# Mutating a minibinder against myelin protein zero-like protein 3

The target is the Ig-like V-type domain of human myelin protein zero-like protein 3. Its binding site spans several strands and their adjoining loops, with a mix of aromatic, polar and charged side chains.

Target sequence: LEIRADAHVRGYVGEKIKLKCTFKSTSDVTDKLTIDWTYRPPSSSHTVSIFHYQSFQYPTTAGTFRDRISWVGNVYKGDASISISNPTIKDNGTFSCAVKNPPDVHHNIPMTELTVT

The binder is a 92-residue minibinder that meets this site mainly through its second and third helices.

Starting sequence: GISRRDRRKLLREFRKEERKAIREFRKVLRRYKKGGLSKKEFLQASYDVRNKFQNNLQRIFRRFARDDNAEEVGRLQRQSIERVKREMKRLQ

Here is the predicted structure of the unmutated complex.
Amino acid sequence: LEIRADAHVRGYVGEKIKLKCTFKSTSDVTDKLTIDWTYRPPSSSHTVSIFHYQSFQYPTTAGTFRDRISWVGNVYKGDASISISNPTIKDNGTFSCAVKNPPDVHHNIPMTELTVT
Amino acid sequence: GISRRDRRKLLREFRKEERKAIREFRKVLRRYKKGGLSKKEFLQASYDVRNKFQNNLQRIFRRFARDDNAEEVGRLQRQSIERVKREMKRLQ
Repeated sequence: LEIRADAHVRGYVGEKIKLKCTFKSTSDVTDKLTIDWTYRPPSSSHTVSIFHYQSFQYPTTAGTFRDRISWVGNVYKGDASISISNPTIKDNGTFSCAVKNPPDVHHNIPMTELTVT
Repeated sequence: GISRRDRRKLLREFRKEERKAIREFRKVLRRYKKGGLSKKEFLQASYDVRNKFQNNLQRIFRRFARDDNAEEVGRLQRQSIERVKREMKRLQ
């Protein structure tokens, strides 16, 4: 399974940001497909989950991304993208998109560096 | 936390969306069982039903959630998702 994401994304305070993530699988998409987005702030070694998908969407309901993560993908189009509403400079950091579609579970995990100005 | 009045309103809104999602899913399932949809079309249409349901739930979440109640509103939202998930599995 191949995952593609932008290595760097520039955003602007208050302007919705799309974090692109697309995937290609050798298998048809099933209800066992999972998508996980994680975030690591620039001054931290801790990552946190901000979005999970398995048949249903599970955006975080806690922390600084509460209410600001929207699903904009379509798994049947190989699209695992999310958007961030009302970004601020504090949202800077590393975002990671992981997609698994069993039995196709060997994947790269691209990292996207977000810079909000 | 969430007040009793706001909790009752929130649950009514969630249940309204749950009923709509189940009704739409039953229509998709009926067409599939009658041979009017391929497996691929059924999966895509079922995805569209779930996606619409959750977009509506997120809209409701944004109307009720504040810093002091967001964890409880989120928990109630998760319960709504699980009820729909369970019912869709049962119907299949």

All structures and binding outcomes described here are computed, and none has been measured. Each design adds mutations to the working design, the best so far, and they are carried forward only if the result ranks higher.

## Y47H/R50Q

With Y47H/R50Q, both in helix 2, the design ranks far lower than the start. Binder Tyr47 lies against target Tyr53, Asn74, Val75 and Tyr76, and hydrogen-bonds to Trp71 and the Gly73 backbone. The smaller histidine reaches only the two tyrosines. Binder Arg50 rests on target Phe56 and hydrogen-bonds to the Ser55 backbone, whereas glutamine keeps just the packing. Either loss could contribute.

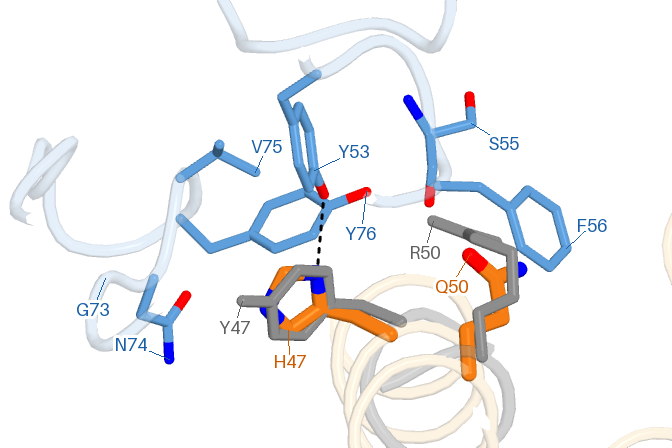
Y47H/R50Q, with old side chains in gray, new ones in orange and target residues, including Tyr53, Ser55, Phe56 and Tyr76, in blue. Only one of the repeated predictions is pictured each time, with dashes for its possible hydrogen bonds; the text goes by what most predictions agree on, which may be fewer bonds.

## Q44R/R50L

Computed binding goes down with Q44R/R50L. Arginine at binder position 44 touches target Tyr76 as glutamine did. Leucine at 50 still meets target Phe56, but its hydrocarbon side chain cannot hydrogen-bond to Ser55. The binder also shifts: its Lys40 gains a salt bridge to target Asp28, while its Leu43 and Phe53 lose their aromatic partners.

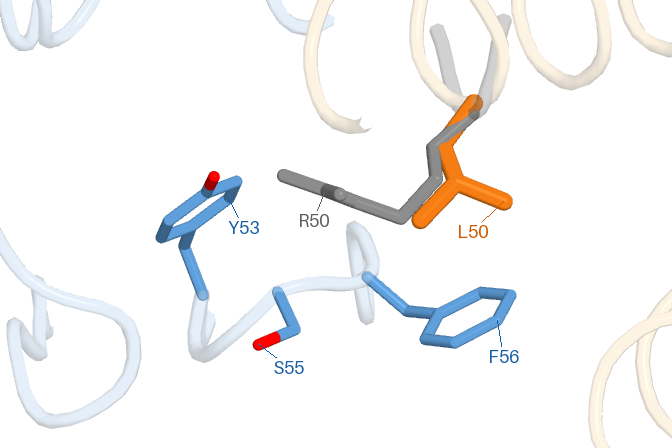
R50L beside target Tyr53, Ser55 and Phe56.

## R50M/V84M

R50M/V84M is predicted to be severely damaging. Methionine mimics the long stem of binder Arg50 and stays against target Phe56, yet it has no donor for the Ser55 backbone. In helix 3, Met84 loses the contact that valine made with Phe56, and binder Phe53 leaves that ring too. Poorer coverage of Phe56 may compound the missing hydrogen bond.

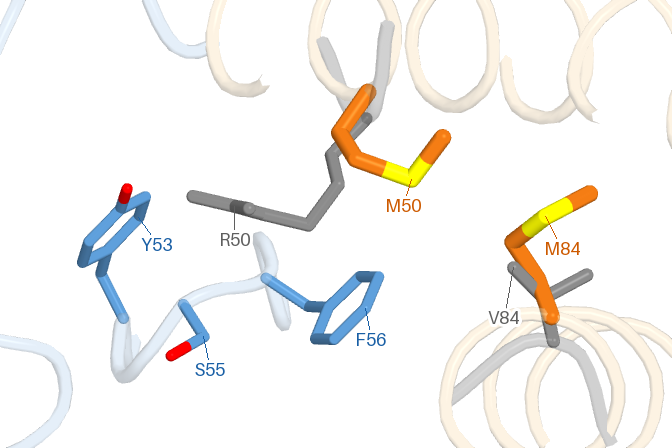
R50M/V84M with target Tyr53, Ser55 and Phe56.

## N55S/M88W

The N55S/M88W design ranks about level with the working design. Serine gives up binder Asn55's glancing contact with target Gln57. The large tryptophan in helix 3 settles against target Ser55 and Phe56, where methionine only grazed Phe56. Meanwhile, binder Gln44 and Gln58 lose contacts, and the added packing brings no net gain.

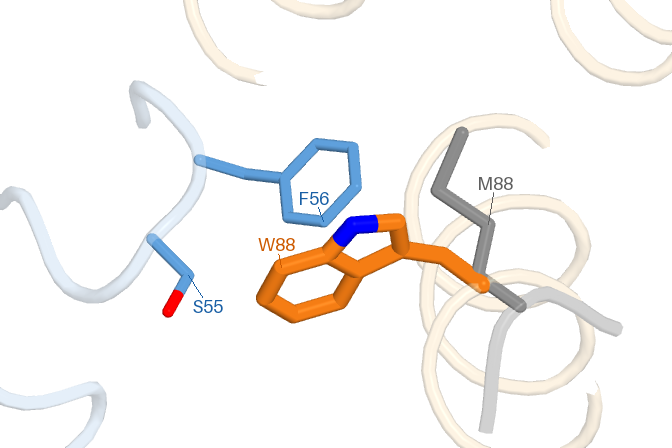
M88W near target Ser55 and Phe56.

## R78S/K85H

R78S/K85H, in helix 3, gives a poorer predicted binder. Binder Arg78 lies against target Tyr58, a contact that the short serine loses. Histidine at 85 still touches target Phe56, as lysine did. Arginine and lysine have long carbon stems that can cover aromatic rings, so their reach may be useful here.

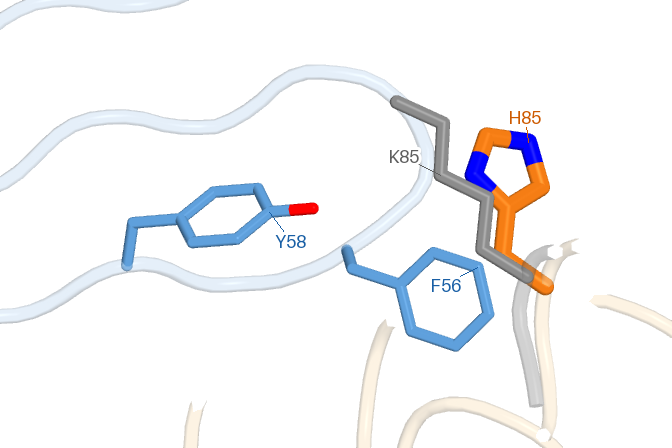
K85H alongside target Phe56 and Tyr58.

## K52V/Q77R

K52V/Q77R is predicted to be tolerated, with no real change in rank. Neither lysine nor valine at binder position 52 makes lasting contact with the target, and arginine at 77 only brushes target Thr61, like the glutamine before it. Binder Phe61 and Arg66 lose some contacts at no evident cost.

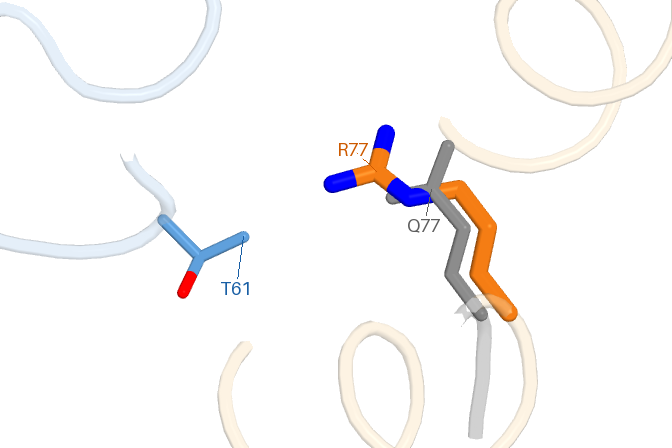
Q77R next to target Thr61.

## F53I/A70V

The design carrying F53I/A70V ranks worse. Binder Phe53 sits against target Phe56, and isoleucine fails to hold that contact. Valine at 70, in helix 3, keeps alanine's contact with target Arg66, although binder Phe61 comes away from target Thr61 and Arg66. The lost aromatic pairing is a plausible cause, but the bulkier valine could also contribute.

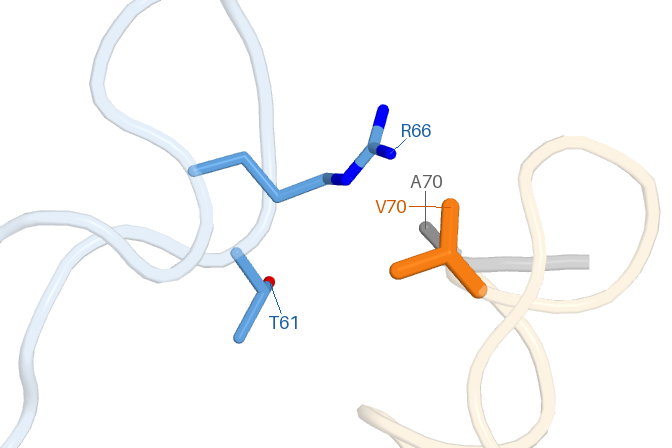
A70V with target Thr61 and Arg66.

## Y47I/R66S

Computed binding holds roughly steady with Y47I/R66S. Isoleucine retains only target Tyr76 from binder Tyr47's broad network, and Ser66 in the binder's loop loses a backbone hydrogen bond to target Arg66. New hydrogen bonds may compensate: binder Gln44, Gln58 and Lys85 now reach target Asn74, Asp67 and the Gln54 backbone, respectively. Even a residue rich in contacts can be replaceable.

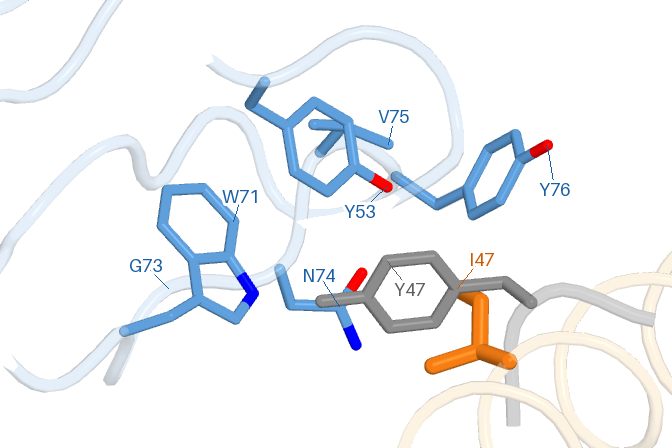
Y47I among target Tyr53, Trp71, Gly73, Asn74, Val75 and Tyr76.

## Y47H/D67H

Y47H/D67H ranks lower than the working design. Binder His47 hydrogen-bonds to target Tyr53 and touches Asn74 and Tyr76, but lacks tyrosine's bonds to Trp71 and Gly73. In the binder's loop, His67 replaces aspartate's salt bridge to target Arg66 with a hydrogen bond. Both designs containing His47 have fallen in rank, though each carries another mutation.

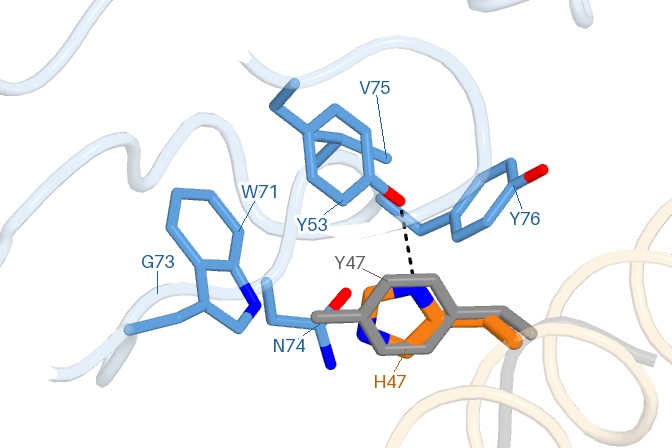
Y47H with target Tyr53, Trp71 and the loop from Gly73 to Tyr76.

## L43V/R78F

The rank is essentially unchanged by L43V/R78F. Valine preserves binder Leu43's hydrophobic contact with target Tyr76, and phenylalanine takes over from Arg78 against target Tyr58. The rest of the interface holds, suggesting that position 78 can do its job without a positive charge.

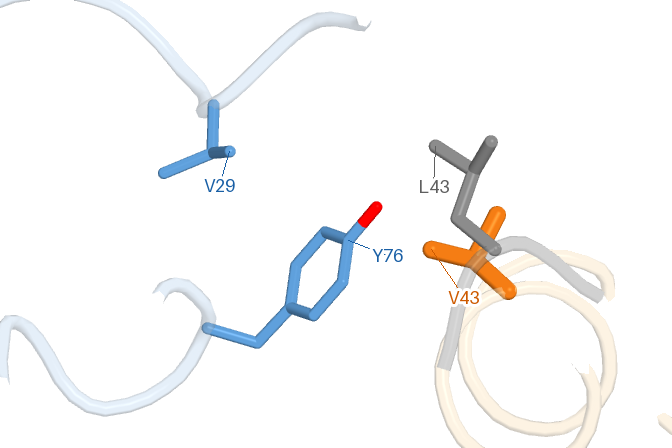
L43V near target Val29 and Tyr76.

## R78V/K85L

With R78V/K85L, computed binding goes down. Binder Val78 still touches target Tyr58 and Leu85 still touches target Phe56, so the local contacts do not explain the drop. Farther away, binder Gln58 and Phe61 lose contacts, but those losses also occur in tolerated designs. Making the partners of an aromatic ring more hydrophobic does not automatically help.

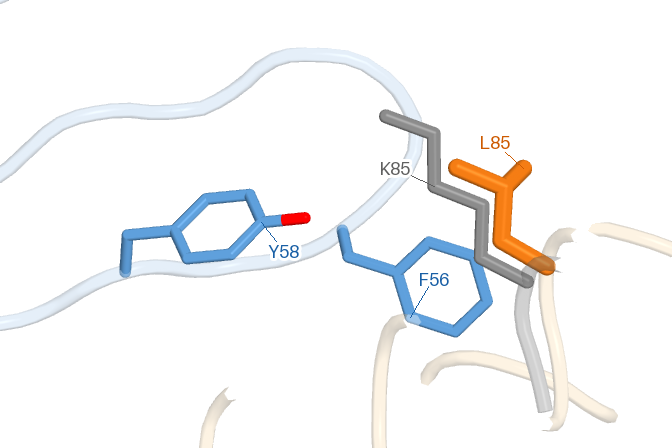
K85L beside target Phe56 and Tyr58.

## R50L/R78F

R50L/R78F makes a much poorer predicted binder. Leucine at binder position 50 again keeps target Phe56 and forfeits the Ser55 hydrogen bond. This time Phe78 has no stable contact with target Tyr58, and binder Phe53 and Phe61 lose packing as well. Since R78F is tolerated alongside L43V, the loss of Arg50 is the likelier cause.

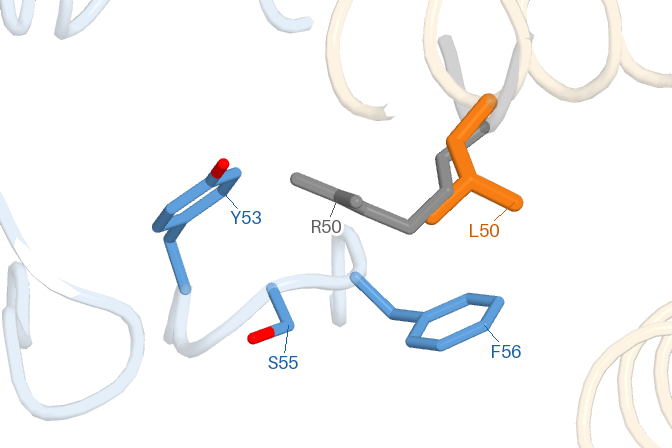
R50L shown with target Tyr53, Ser55 and Phe56.

## F61K/V84Q

F61K/V84Q ranks about the same as the working design. Binder Phe61 lies across target Thr61, Arg66 and Asp67; lysine exchanges that packing for a salt bridge to Asp67, apparently a fair trade. Glutamine at binder position 84 maintains valine's contact with target Phe56 despite its polar tip.

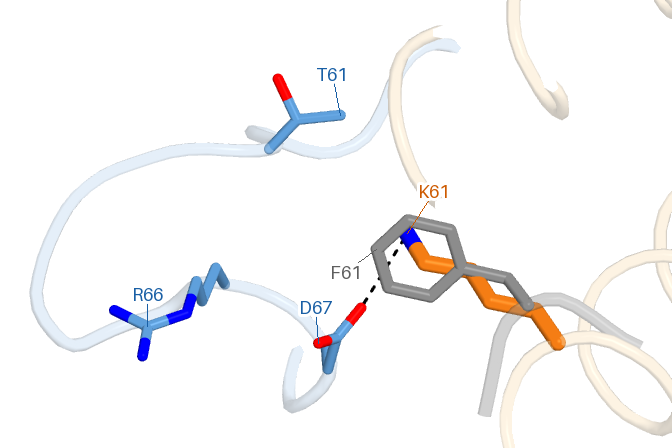
F61K with target Thr61, Arg66 and Asp67.

## E82M/K85L

Computed binding goes down sharply with E82M/K85L. Binder Glu82 only skims target Tyr58, and methionine makes no lasting contact, while Leu85 stays on target Phe56 as lysine did. These small changes leave the size of the drop unexplained, although every design replacing Lys85 has ranked lower. The starting sequence is still the working design.

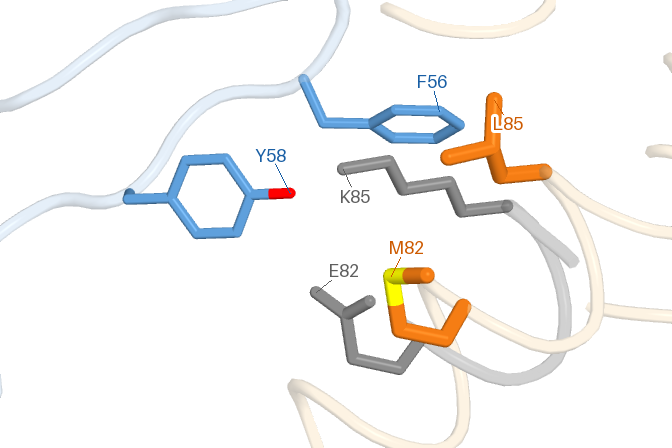
E82M/K85L near target Phe56 and Tyr58.

## F53Y/D67Y

F53Y/D67Y is predicted to be advantageous, and both mutations enter the working design. Tyrosine at binder position 53 keeps an aromatic ring against target Phe56 while adding a hydroxyl. Tyrosine at 67 gives up the salt bridge to target Arg66 and finds no stable partner, and binder Gln58 and Phe61 also lose contacts. The contacts offer no clear reason for the gain, and neither mutation can take the credit alone.

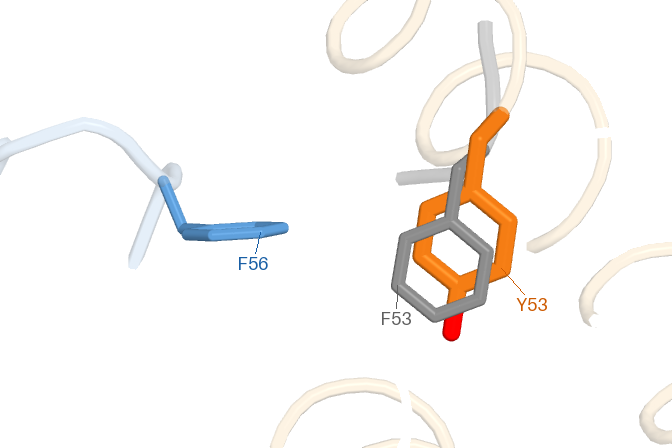
F53Y beside target Phe56.

## Q54S/Q77R

Adding Q54S/Q77R makes the design rank far higher, so it becomes the working design. Serine keeps binder Gln54's hydrogen bond to the target Gln57 backbone and its packing on that residue, but releases Phe56. Binder Arg77 hydrogen-bonds to the target Pro59 backbone, where glutamine had no stable contact.

Elsewhere, binder Asn55 gains a hydrogen bond to target Gln57, and binder Gln58 and Phe61 settle against target Pro59 and Thr61, respectively. The smaller serine may let the helices seat more closely. Q77R brought no gain alongside K52V, so any benefit from it probably depends on its surroundings.

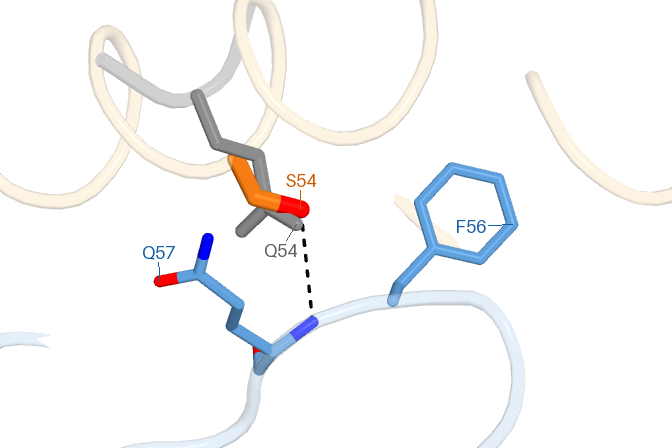
Q54S with target Phe56 and Gln57.

## L43K/Q58S

L43K/Q58S is predicted to be tolerated but no better, and is not kept. Lysine at binder position 43 lies against target Tyr76 as leucine did, presumably through its carbon stem. Serine at 58 scarcely reaches target Pro59, which glutamine covered, and binder Arg77 switches from hydrogen-bonding with that proline to packing against it.

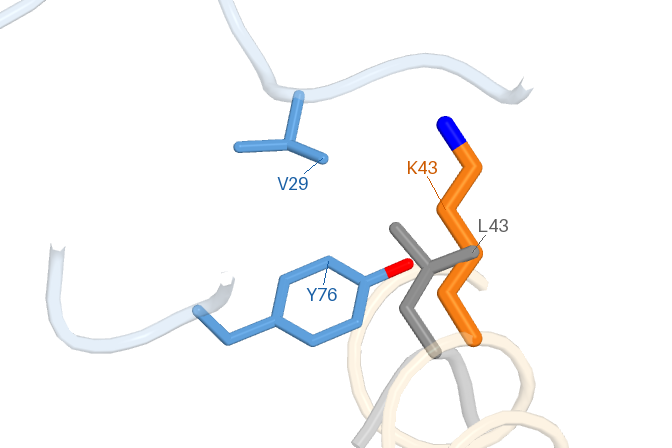
L43K alongside target Val29 and Tyr76.

## R50S/R62E

The R50S/R62E design ranks far worse. Serine at binder position 50 touches target Phe56 but loses both the packing and the hydrogen bond with Ser55. In the working design, binder Arg62 hydrogen-bonds to target Ser70 and the backbones of Asp67 and Ile69. Glutamate loses these bonds and brings a negative charge close to target Asp67, so repulsion probably adds to the cost.

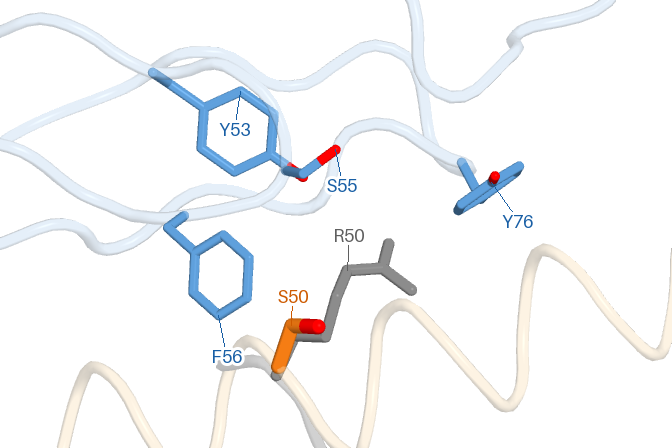
R50S with target Tyr53, Ser55, Phe56 and Tyr76.

## G74Q/I81T

G74Q/I81T, in helix 3, is predicted to be strongly damaging. Glutamine rests against target Thr61, which glycine hardly touched. Threonine keeps binder Ile81's contacts with target Phe56 and Tyr58, but offers those rings a smaller, more polar surface. Binder Ser54 also loses its hydrogen bond to target Gln57, and binder Gln58 leaves target Pro59. Added bulk at 74, poorer packing at 81 or both may disturb the fit.

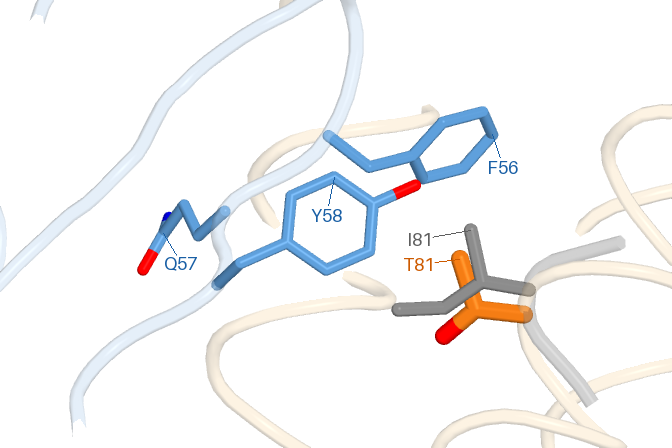
I81T beside target Phe56, Gln57 and Tyr58.

## The final design: F53Y/Q54S/D67Y/Q77R

The best design carries F53Y/Q54S/D67Y/Q77R. It ranks far higher than the start, and its interface is predicted with confidence.

Final sequence: GISRRDRRKLLREFRKEERKAIREFRKVLRRYKKGGLSKKEFLQASYDVRNKYSNNLQRIFRRFARYDNAEEVGRLRRQSIERVKREMKRLQ

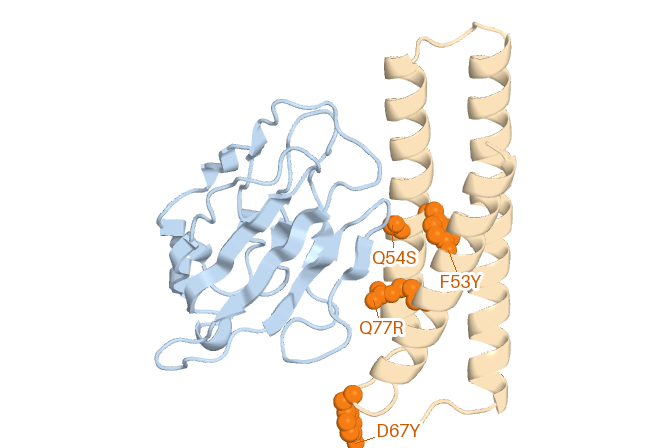
The final complex, with the target in pale blue, the binder in pale orange and the side chains of F53Y/Q54S/D67Y/Q77R as orange spheres.

## What this target wants from a binder

The predictions favor a binder that surrounds target Phe56 and hydrogen-bonds to the nearby backbone. Because the mutations come in pairs, preferences at single positions are inferences. The best supported is arginine at binder position 50, which both covers Phe56 and bonds to target Ser55; every design replacing it ranks lower. Around the same ring, the favored binder residues are an aromatic at 53, isoleucine at 81 and lysine at 85, with valine or glutamine at 84.

The gains come from tyrosines at binder positions 53 and 67 together, then from a small serine at 54 with a long arginine at 77, which bond to the backbones of target Gln57 and Pro59. Binder Arg62 supplies hydrogen-bond donors and a positive charge near target Asp67. Binder Tyr47 covers the target loop around Tyr76, though isoleucine is tolerated there alongside R66S.

Other binder positions allow more variety: leucine, valine or lysine at 43, phenylalanine or lysine at 61, and arginine or phenylalanine at 78. The predictions argue against removing Arg50 or Lys85, placing an acid at 62 or histidine at 47, losing the ring at 53, and combining extra bulk at 74 with a polar residue at 81.